# Exploring an antibody interface with a phage tail assembly chaperone

The target is a phage tail assembly chaperone from Paenibacillus, or possibly one domain of it: MSLQEFLNSHLVDGLTEEVAVSNRFKDKDGNLMLFKIQAMDQAGYNNLQEKCTTVRSRGKTHFDNRKFSTSMVIENTVYPDFKDAASLKAVGVQTPEQYLAKVLLPGEVTKLVEEITKLSGFDVGMDDLVEEAKN

The starting binder is an antibody Fv: VH: QVQLQQPGAELVQPGTSVRLSCKASGYGFIFYFMHWVKQRPGQGLEWIGEINPNLGIANYNEKFKTKATLTVDKSSSTAYMQLSSLTSEDSAVYYCTRNLAMWAPLDYWGQGTLVTVSA VL: DIQMTQSPASLSASVGETVTITCRASGNIRGLLAWYQQKQGKSPQLLVYNANTLADGVPSRFSGSESGTQYSLKINSLQPEDFGSYYCQHYYDDPLTFGSGTKLELK

Computed backbone of the complex, before any changes:
Amino acid sequence: MSLQEFLNSHLVDGLTEEVAVSNRFKDKDGNLMLFKIQAMDQAGYNNLQEKCTTVRSRGKTHFDNRKFSTSMVIENTVYPDFKDAASLKAVGVQTPEQYLAKVLLPGEVTKLVEEITKLSGFDVGMDDLVEEAKN
Amino acid sequence: QVQLQQPGAELVQPGTSVRLSCKASGYGFIFYFMHWVKQRPGQGLEWIGEINPNLGIANYNEKFKTKATLTVDKSSSTAYMQLSSLTSEDSAVYYCTRNLAMWAPLDYWGQGTLVTVSA
Amino acid sequence: DIQMTQSPASLSASVGETVTITCRASGNIRGLLAWYQQKQGKSPQLLVYNANTLADGVPSRFSGSESGTQYSLKINSLQPEDFGSYYCQHYYDDPLTFGSGTKLELK
Repeated sequence: MSLQEFLNSHLVDGLTEEVAVSNRFKDKDGNLMLFKIQAMDQAGYNNLQEKCTTVRSRGKTHFDNRKFSTSMVIENTVYPDFKDAASLKAVGVQTPEQYLAKVLLPGEVTKLVEEITKLSGFDVGMDDLVEEAKN
Repeated sequence: QVQLQQPGAELVQPGTSVRLSCKASGYGFIFYFMHWVKQRPGQGLEWIGEINPNLGIANYNEKFKTKATLTVDKSSSTAYMQLSSLTSEDSAVYYCTRNLAMWAPLDYWGQGTLVTVSA
Repeated sequence: DIQMTQSPASLSASVGETVTITCRASGNIRGLLAWYQQKQGKSPQLLVYNANTLADGVPSRFSGSESGTQYSLKINSLQPEDFGSYYCQHYYDDPLTFGSGTKLELK
């Protein structure tokens, strides 16, 4: 199979992974309940960063770091669905951001950001790839 | 392996400016925030600010916003900090360090650049 | 701005002893606290993050804990390589701030 044929049959859209986030999420048998996350492409990353950019007084731009982390998790977690209307109603909130703030600790949000970034291939530099290929 | 490479020392004169560099390797430079931290000899650590290297947008500690200017060169994976109007109070070791996002720790540090401001 | 009050400023101990260093945050930081070790002439190294999670490669004799706004770093059975300075740091909100440090010296 050529590299071109491989690429044509292995598209990056729909790439997902199940990950453990913290020990808080255990089922009745004590097994960790997993989150299902999806990869984000470069266009998705750039769109997210633009949404988190605002213009402040005197025309200076500001990057909203909190919105960046929370929005990444909301948009790239397949399960649980942080946008699920029944879930929002069940805990008495109106937005996915409010729901996330009620159900996840900041360290759990950061864990999901880390795993989404890793799945998306954004944390690997070219030097690491060259070193692995030599081995 | 993540590396943040900084020059060891800079000897500069009062009233001038200096630009410190931090060359990153071993990771995706634009996907991590770069921070700068000041340490005067025998003293604690002060956060100067951070830069989003993808967008070039910096956030500063109010104490340093007229002293420091943060920039990046994405093509060379290098972050820069310019210190202006140098005085003896600016003599310190300056570290670059990174984190993934808000609420993530500063996980890798450069070895620091000793800036000495002398007449 | 959230301030970190670190104590003690210095501590003398012998190899094999157990020591505890504390930091108190002036506001709620929701466990977003790191501990760094800095050996003489070197850069800080991450030991603990999120109050009680050991960074990769950190020996299990190090442990972190949280009670309200108070955070502790415990070092069991001190080794010769553990002497140096220790700093706490929160990363809940800007500006990031550090404790004033604890110098751990051989008795």

The site includes helical stretches around Q42–Q49, N65–S69 and P106–T117, a strand at K60–F63, and a loop at F122–G125. Target residues carry no prefix, while H: and L: mark the antibody's heavy and light chains, each numbered sequentially.

All structures and effects on binding here come from computer modelling, not measurement. Each mutant is compared with the parent sequence, the best design up to that point.

## Around CDR-H1

H:F33 rests against F63 on the target's strand. What happens with the larger ring of H:F33→W?

Prediction: The mutant is a far poorer predicted binder. Tryptophan keeps F63 and reaches N65, but H:E50 loses its hydrogen bond to N65 and H:I57 loses contact with H62. The extra bulk probably disturbs its neighbours.

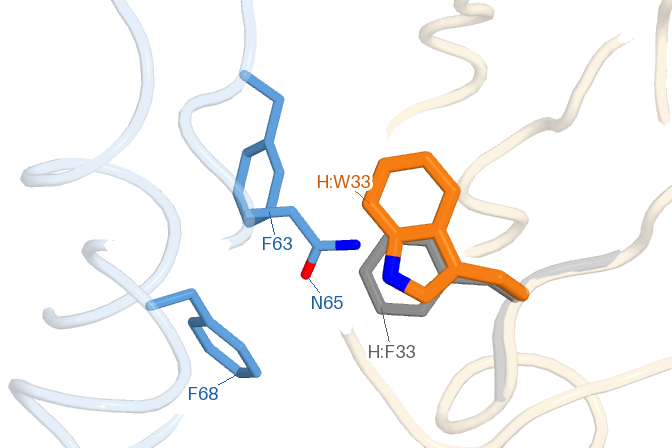
H:F33→W near F63, N65 and F68, with the old side chain in gray, the new one in orange and target residues in blue. The close-ups each come from a single predicted structure, whose polar contacts are dashed; a bond that most other predictions lack is treated as absent in the text.

H:F31 lies against Q42, Y45 and F122. What does adding a hydroxyl through H:F31→Y do?

Prediction: This gives a better predicted binder, which becomes the parent sequence. Tyrosine retains all three contacts and adds a hydrogen bond to Q42. It appears to suit a patch where two aromatic rings adjoin a polar amide.

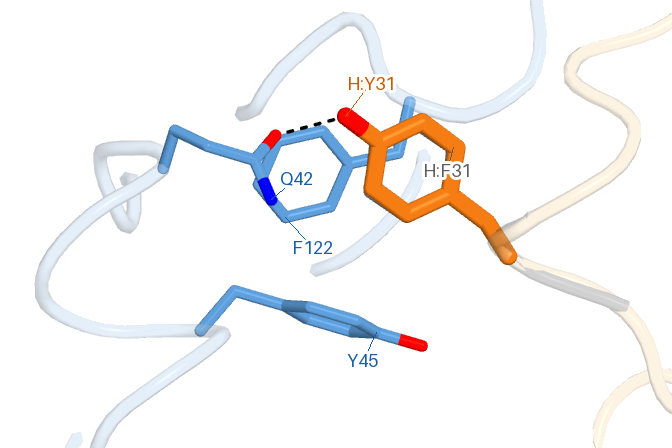
H:F31→Y beside Q42, Y45 and F122.

H:Y31 now touches those three residues and hydrogen-bonds to Q42. How does H:Y31→R compare?

Prediction: Arginine makes a much poorer predicted binder. It still hydrogen-bonds to Q42 and touches Y45, but the close packing with Q42 and F122 is gone. Together, the three residues tried here suggest that the ring is the foundation and the hydrogen bond a bonus.

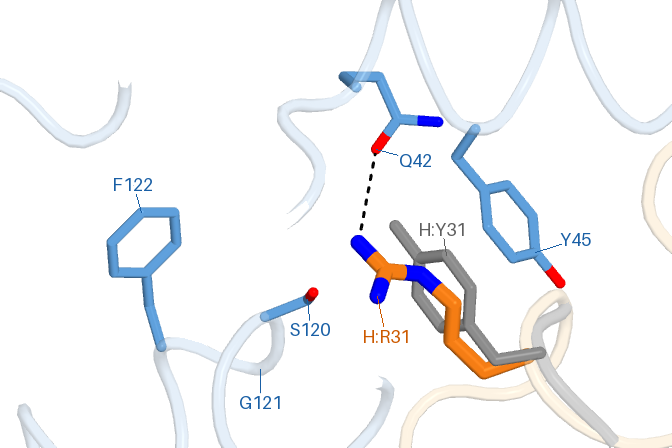
H:Y31→R with Q42, Y45 and F122.

H:G26 only grazes D123 and D128. What follows from giving it a side chain with H:G26→H?

Prediction: The mutant is about as good a predicted binder as the parent sequence, which stays. Histidine touches D127 and D128, hydrogen-bonding to D128 and, through its backbone, to D127. These additions bring no clear gain, perhaps because exposed polar groups are already well served by water.

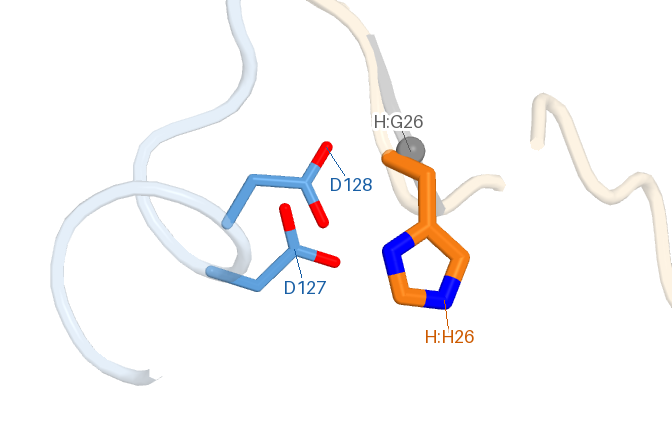
H:G26→H next to D127 and D128.

## The light chain and the rim

L:L32 sits against P106, and L:D94 brushes N65. How does L:L32→N + L:D94→G fare?

Prediction: The pair yields a poorer predicted binder. Asparagine still touches P106, glycine has no stable target contact, and H:W103 picks up T70. A polar amide may suit proline's nonpolar ring less well, or glycine may loosen CDR-L3; the two effects cannot be separated.

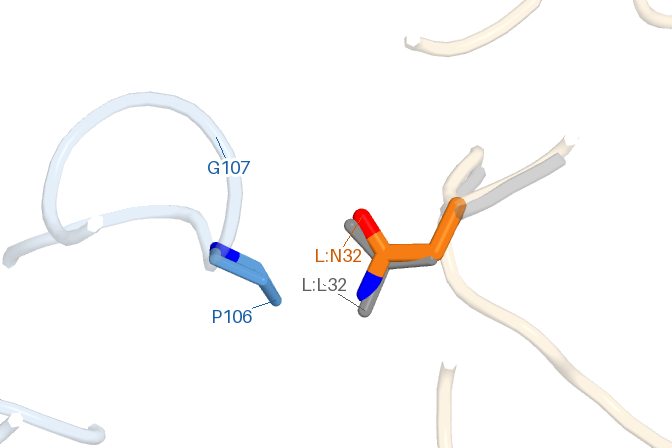
L:L32→N near P106 and G107.

H:G26 remains in faint contact with D123 and D128. What about a small amide there, H:G26→N?

Prediction: Predicted binding is essentially unchanged, so glycine stays. Asparagine merely skims G125, D127 and D128. With two replacements making little difference, this position seems to matter little to the interface.

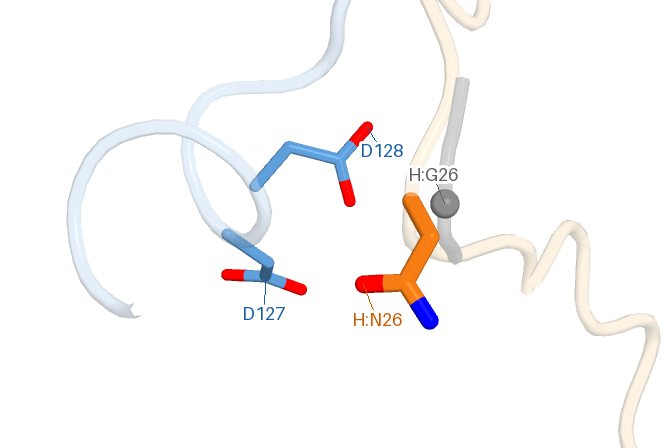
H:G26→N alongside D127 and D128.

## CDR-H2 and CDR-H3

H:E50 hydrogen-bonds to N65, while H:N59 lightly touches H62, F63 and N65. What if both turn hydrophobic, in H:E50→I + H:N59→F?

Prediction: The result is a poorer predicted binder. Isoleucine cannot form the hydrogen bond and hardly reaches N65, and phenylalanine finds no lasting partner. Giving up a polar contact without gaining packing is a plausible cause, though either replacement could be responsible.

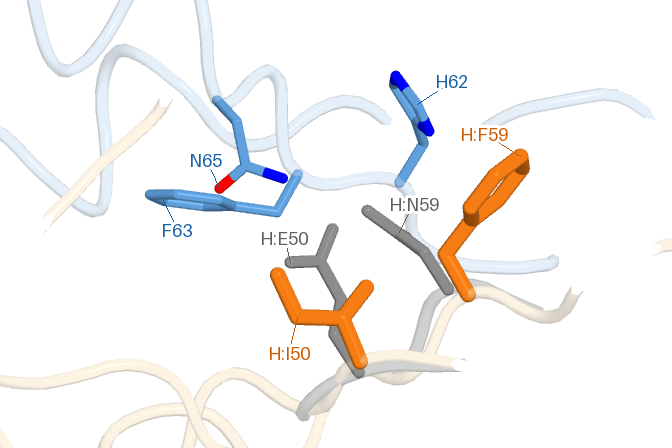
H:E50→I + H:N59→F near H62, F63 and N65.

H:L100 nestles against V113, E114 and T117 on one face of a helix. How does that surface respond to H:L100→Y?

Prediction: Tyrosine gives a poorer predicted binder. It keeps V113 and E114, touches T110 and hydrogen-bonds to its backbone, but leaves T117. A backbone hydrogen bond also appears between H:G28 and F122. Leucine's compact, branched shape probably fits the helix better, despite offering less polar bonding.

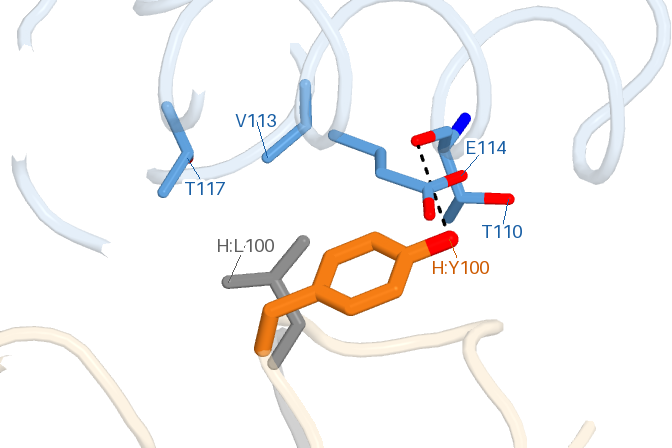
H:L100→Y against T110, V113, E114 and T117.

H:Y32 leans on D123. H:W103 lies against R66, P106 and V109, and its backbone hydrogen-bonds to T110. What comes of H:Y32→V + H:W103→Q?

Prediction: This mutant is a far poorer predicted binder. Valine has no steady contact, glutamine keeps only the backbone bond, and H:L100 loses V113 and T117. New contacts from H:G26, H:Y27 and H:G28 to the F122–G125 loop do not compensate. Losing aromatic surface is the likely cost, though its division between the two positions is unknown.

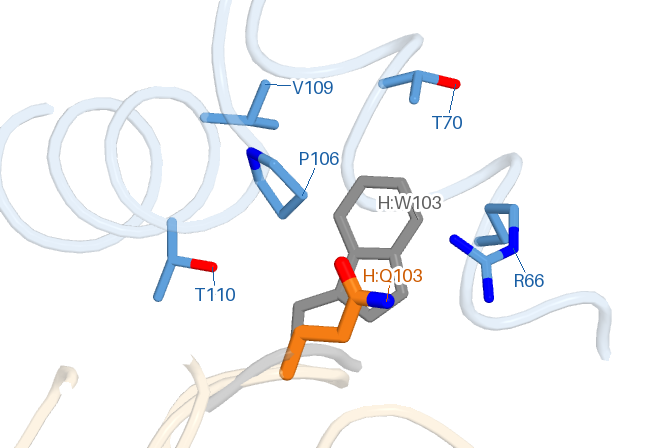
H:W103→Q among R66, T70, P106, V109 and T110.

## Facing the target's loop and strand

H:G28 passes lightly along the loop from F122 to G125. What is the effect of H:G28→W?

Prediction: Here the mutant is a much poorer predicted binder. Tryptophan touches F122 and hydrogen-bonds to the V124 backbone, and H:N52 gains a bond to Q49. However, H:Y31 loses both its packing and its bond with Q42, and H:Y32 loses D123. Bulk at this position seems to displace more useful contacts.

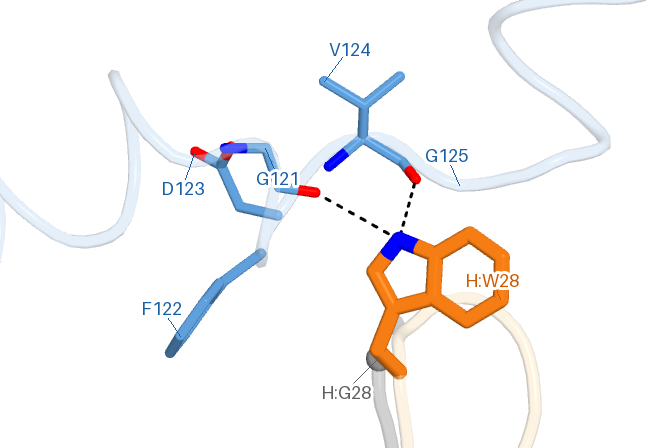
H:G28→W beside the loop from G121 to G125.

H:G28 skirts that same loop, and H:L55 contacts Q49 and F63. Where does H:G28→I + H:L55→W lead?

Prediction: It leads to a far poorer predicted binder, with no reliably modelled binding arrangement. There are thus no contacts to explain the result. Crowding at either position is possible, since both residues grow.

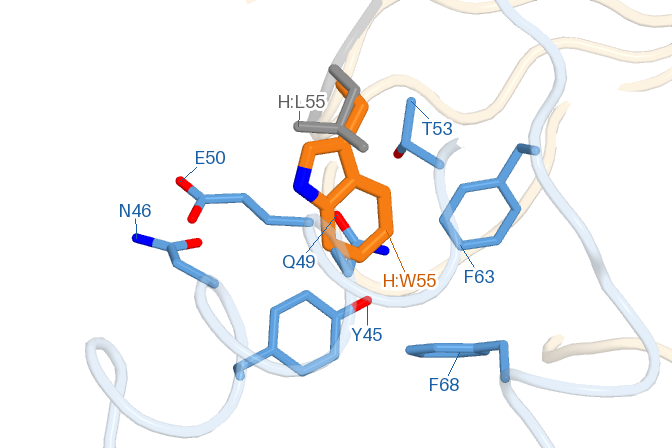
H:L55→W near Y45, Q49 and F63, with the mutant laid onto the parent sequence's pose.

## Around N65, R66 and P106

H:M102 lies along N65 and R66, and L:D94 makes only glancing contact with N65. What do two rings do here, in H:M102→F + L:D94→Y?

Prediction: The mutant is a better predicted binder and takes over as the parent sequence. H:F102 keeps both contacts and adds a backbone hydrogen bond to S69, while L:Y94 hydrogen-bonds to N65. H:F33 gives up a contact with F68. A flat ring may sit well against arginine, and tyrosine reaches farther than aspartate, but neither replacement can be credited alone.

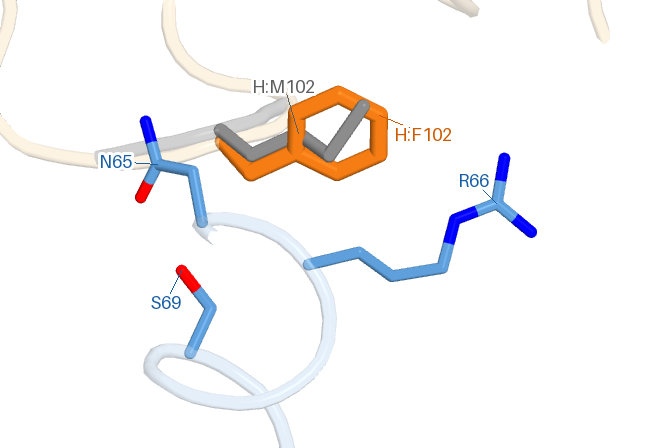
H:M102→F with N65, R66 and S69.

L:R30 rests on P106. How does the aromatic replacement L:R30→F compare?

Prediction: It is neither a clearly better nor a clearly poorer predicted binder, and arginine is kept. Phenylalanine has only marginal contact with P106, suggesting that this position contributes little.

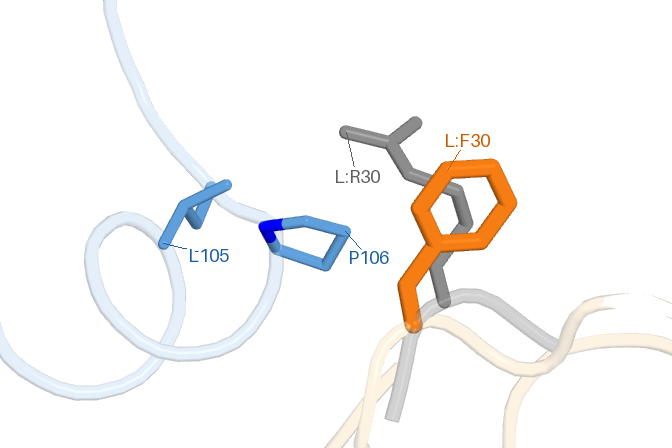
L:R30→F near L105 and P106.

## Beside Q49

H:N54 hydrogen-bonds to N46 and Q49 and also lies against Q49. What happens with the similarly sized, nonpolar H:N54→V?

Prediction: Valine produces a far poorer predicted binder. It still touches Q49 but forms neither hydrogen bond. Elsewhere, H:N52 bonds to Q49, the H:I30 backbone bonds to Y45, and H:F33 regains F68, without making up the loss. The target's two amides appear to need a polar partner at this spot.

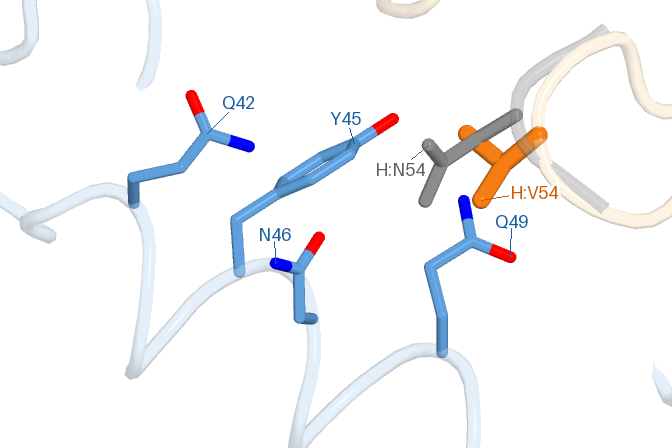
H:N54→V facing Y45, N46 and Q49.

H:L55 touches Q49 and F63, while H:F102 meets N65 and R66 and bonds to S69 through its backbone. How does H:L55→W + H:F102→L turn out?

Prediction: This is a much poorer predicted binder, and its placement on the target is too uncertain to read contacts from. Both mutants containing H:W55 behave this way, which casts suspicion on that bulky residue, although it is never tested alone.

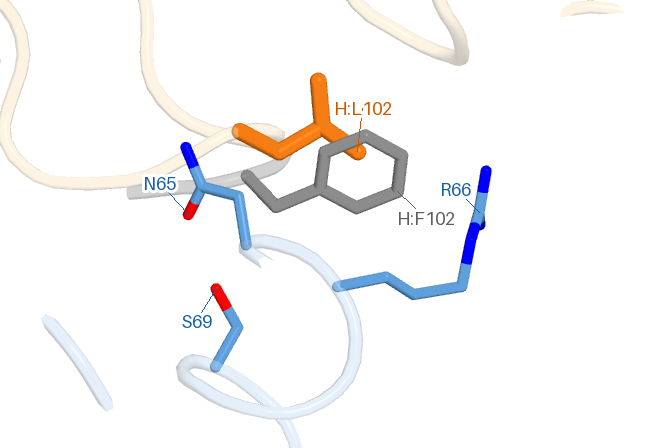
H:F102→L next to N65, R66 and S69.

## What the target wants

The best design carries H:F31→Y + H:M102→F + L:D94→Y. It is a far better predicted binder than the starting antibody, and its interface is modelled with confidence.

Its sequence is: VH: QVQLQQPGAELVQPGTSVRLSCKASGYGFIYYFMHWVKQRPGQGLEWIGEINPNLGIANYNEKFKTKATLTVDKSSSTAYMQLSSLTSEDSAVYYCTRNLAFWAPLDYWGQGTLVTVSA VL: DIQMTQSPASLSASVGETVTITCRASGNIRGLLAWYQQKQGKSPQLLVYNANTLADGVPSRFSGSESGTQYSLKINSLQPEDFGSYYCQHYYDYPLTFGSGTKLELK

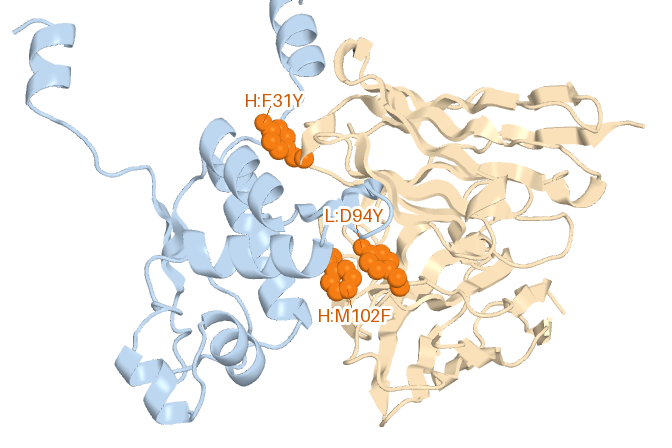
The final complex, with the target in pale blue, the binder in pale orange and side chains that differ from the start as orange spheres.

The predictions favor an aromatic ring at H:31 against Q42, Y45 and F122, with tyrosine the best of those tried. They also favor the amide of H:N54 facing N46 and Q49, phenylalanine over tryptophan at H:33 beside F63, and leucine over tyrosine at H:100 along V113, E114 and T117.

Around N65 and R66, they favor H:F102 and L:Y94 as a pair, and the final model also shows a salt bridge from L:D93 to R66. H:W103 spans R66, P106 and V109, H:Y32 meets D123, and H:L55 touches Q49 and F63. These three look worth keeping, as do H:E50 and L:L32, though the evidence comes from paired replacements. H:G26 and L:R30 tolerate the changes tried without gaining from them.

The predictions argue against bulk at H:28 and H:33, and possibly H:55, against removing the ring at H:31, and against a nonpolar residue at H:54. On this target, new hydrogen bonds tend to accompany better predicted binding when the main existing contacts survive.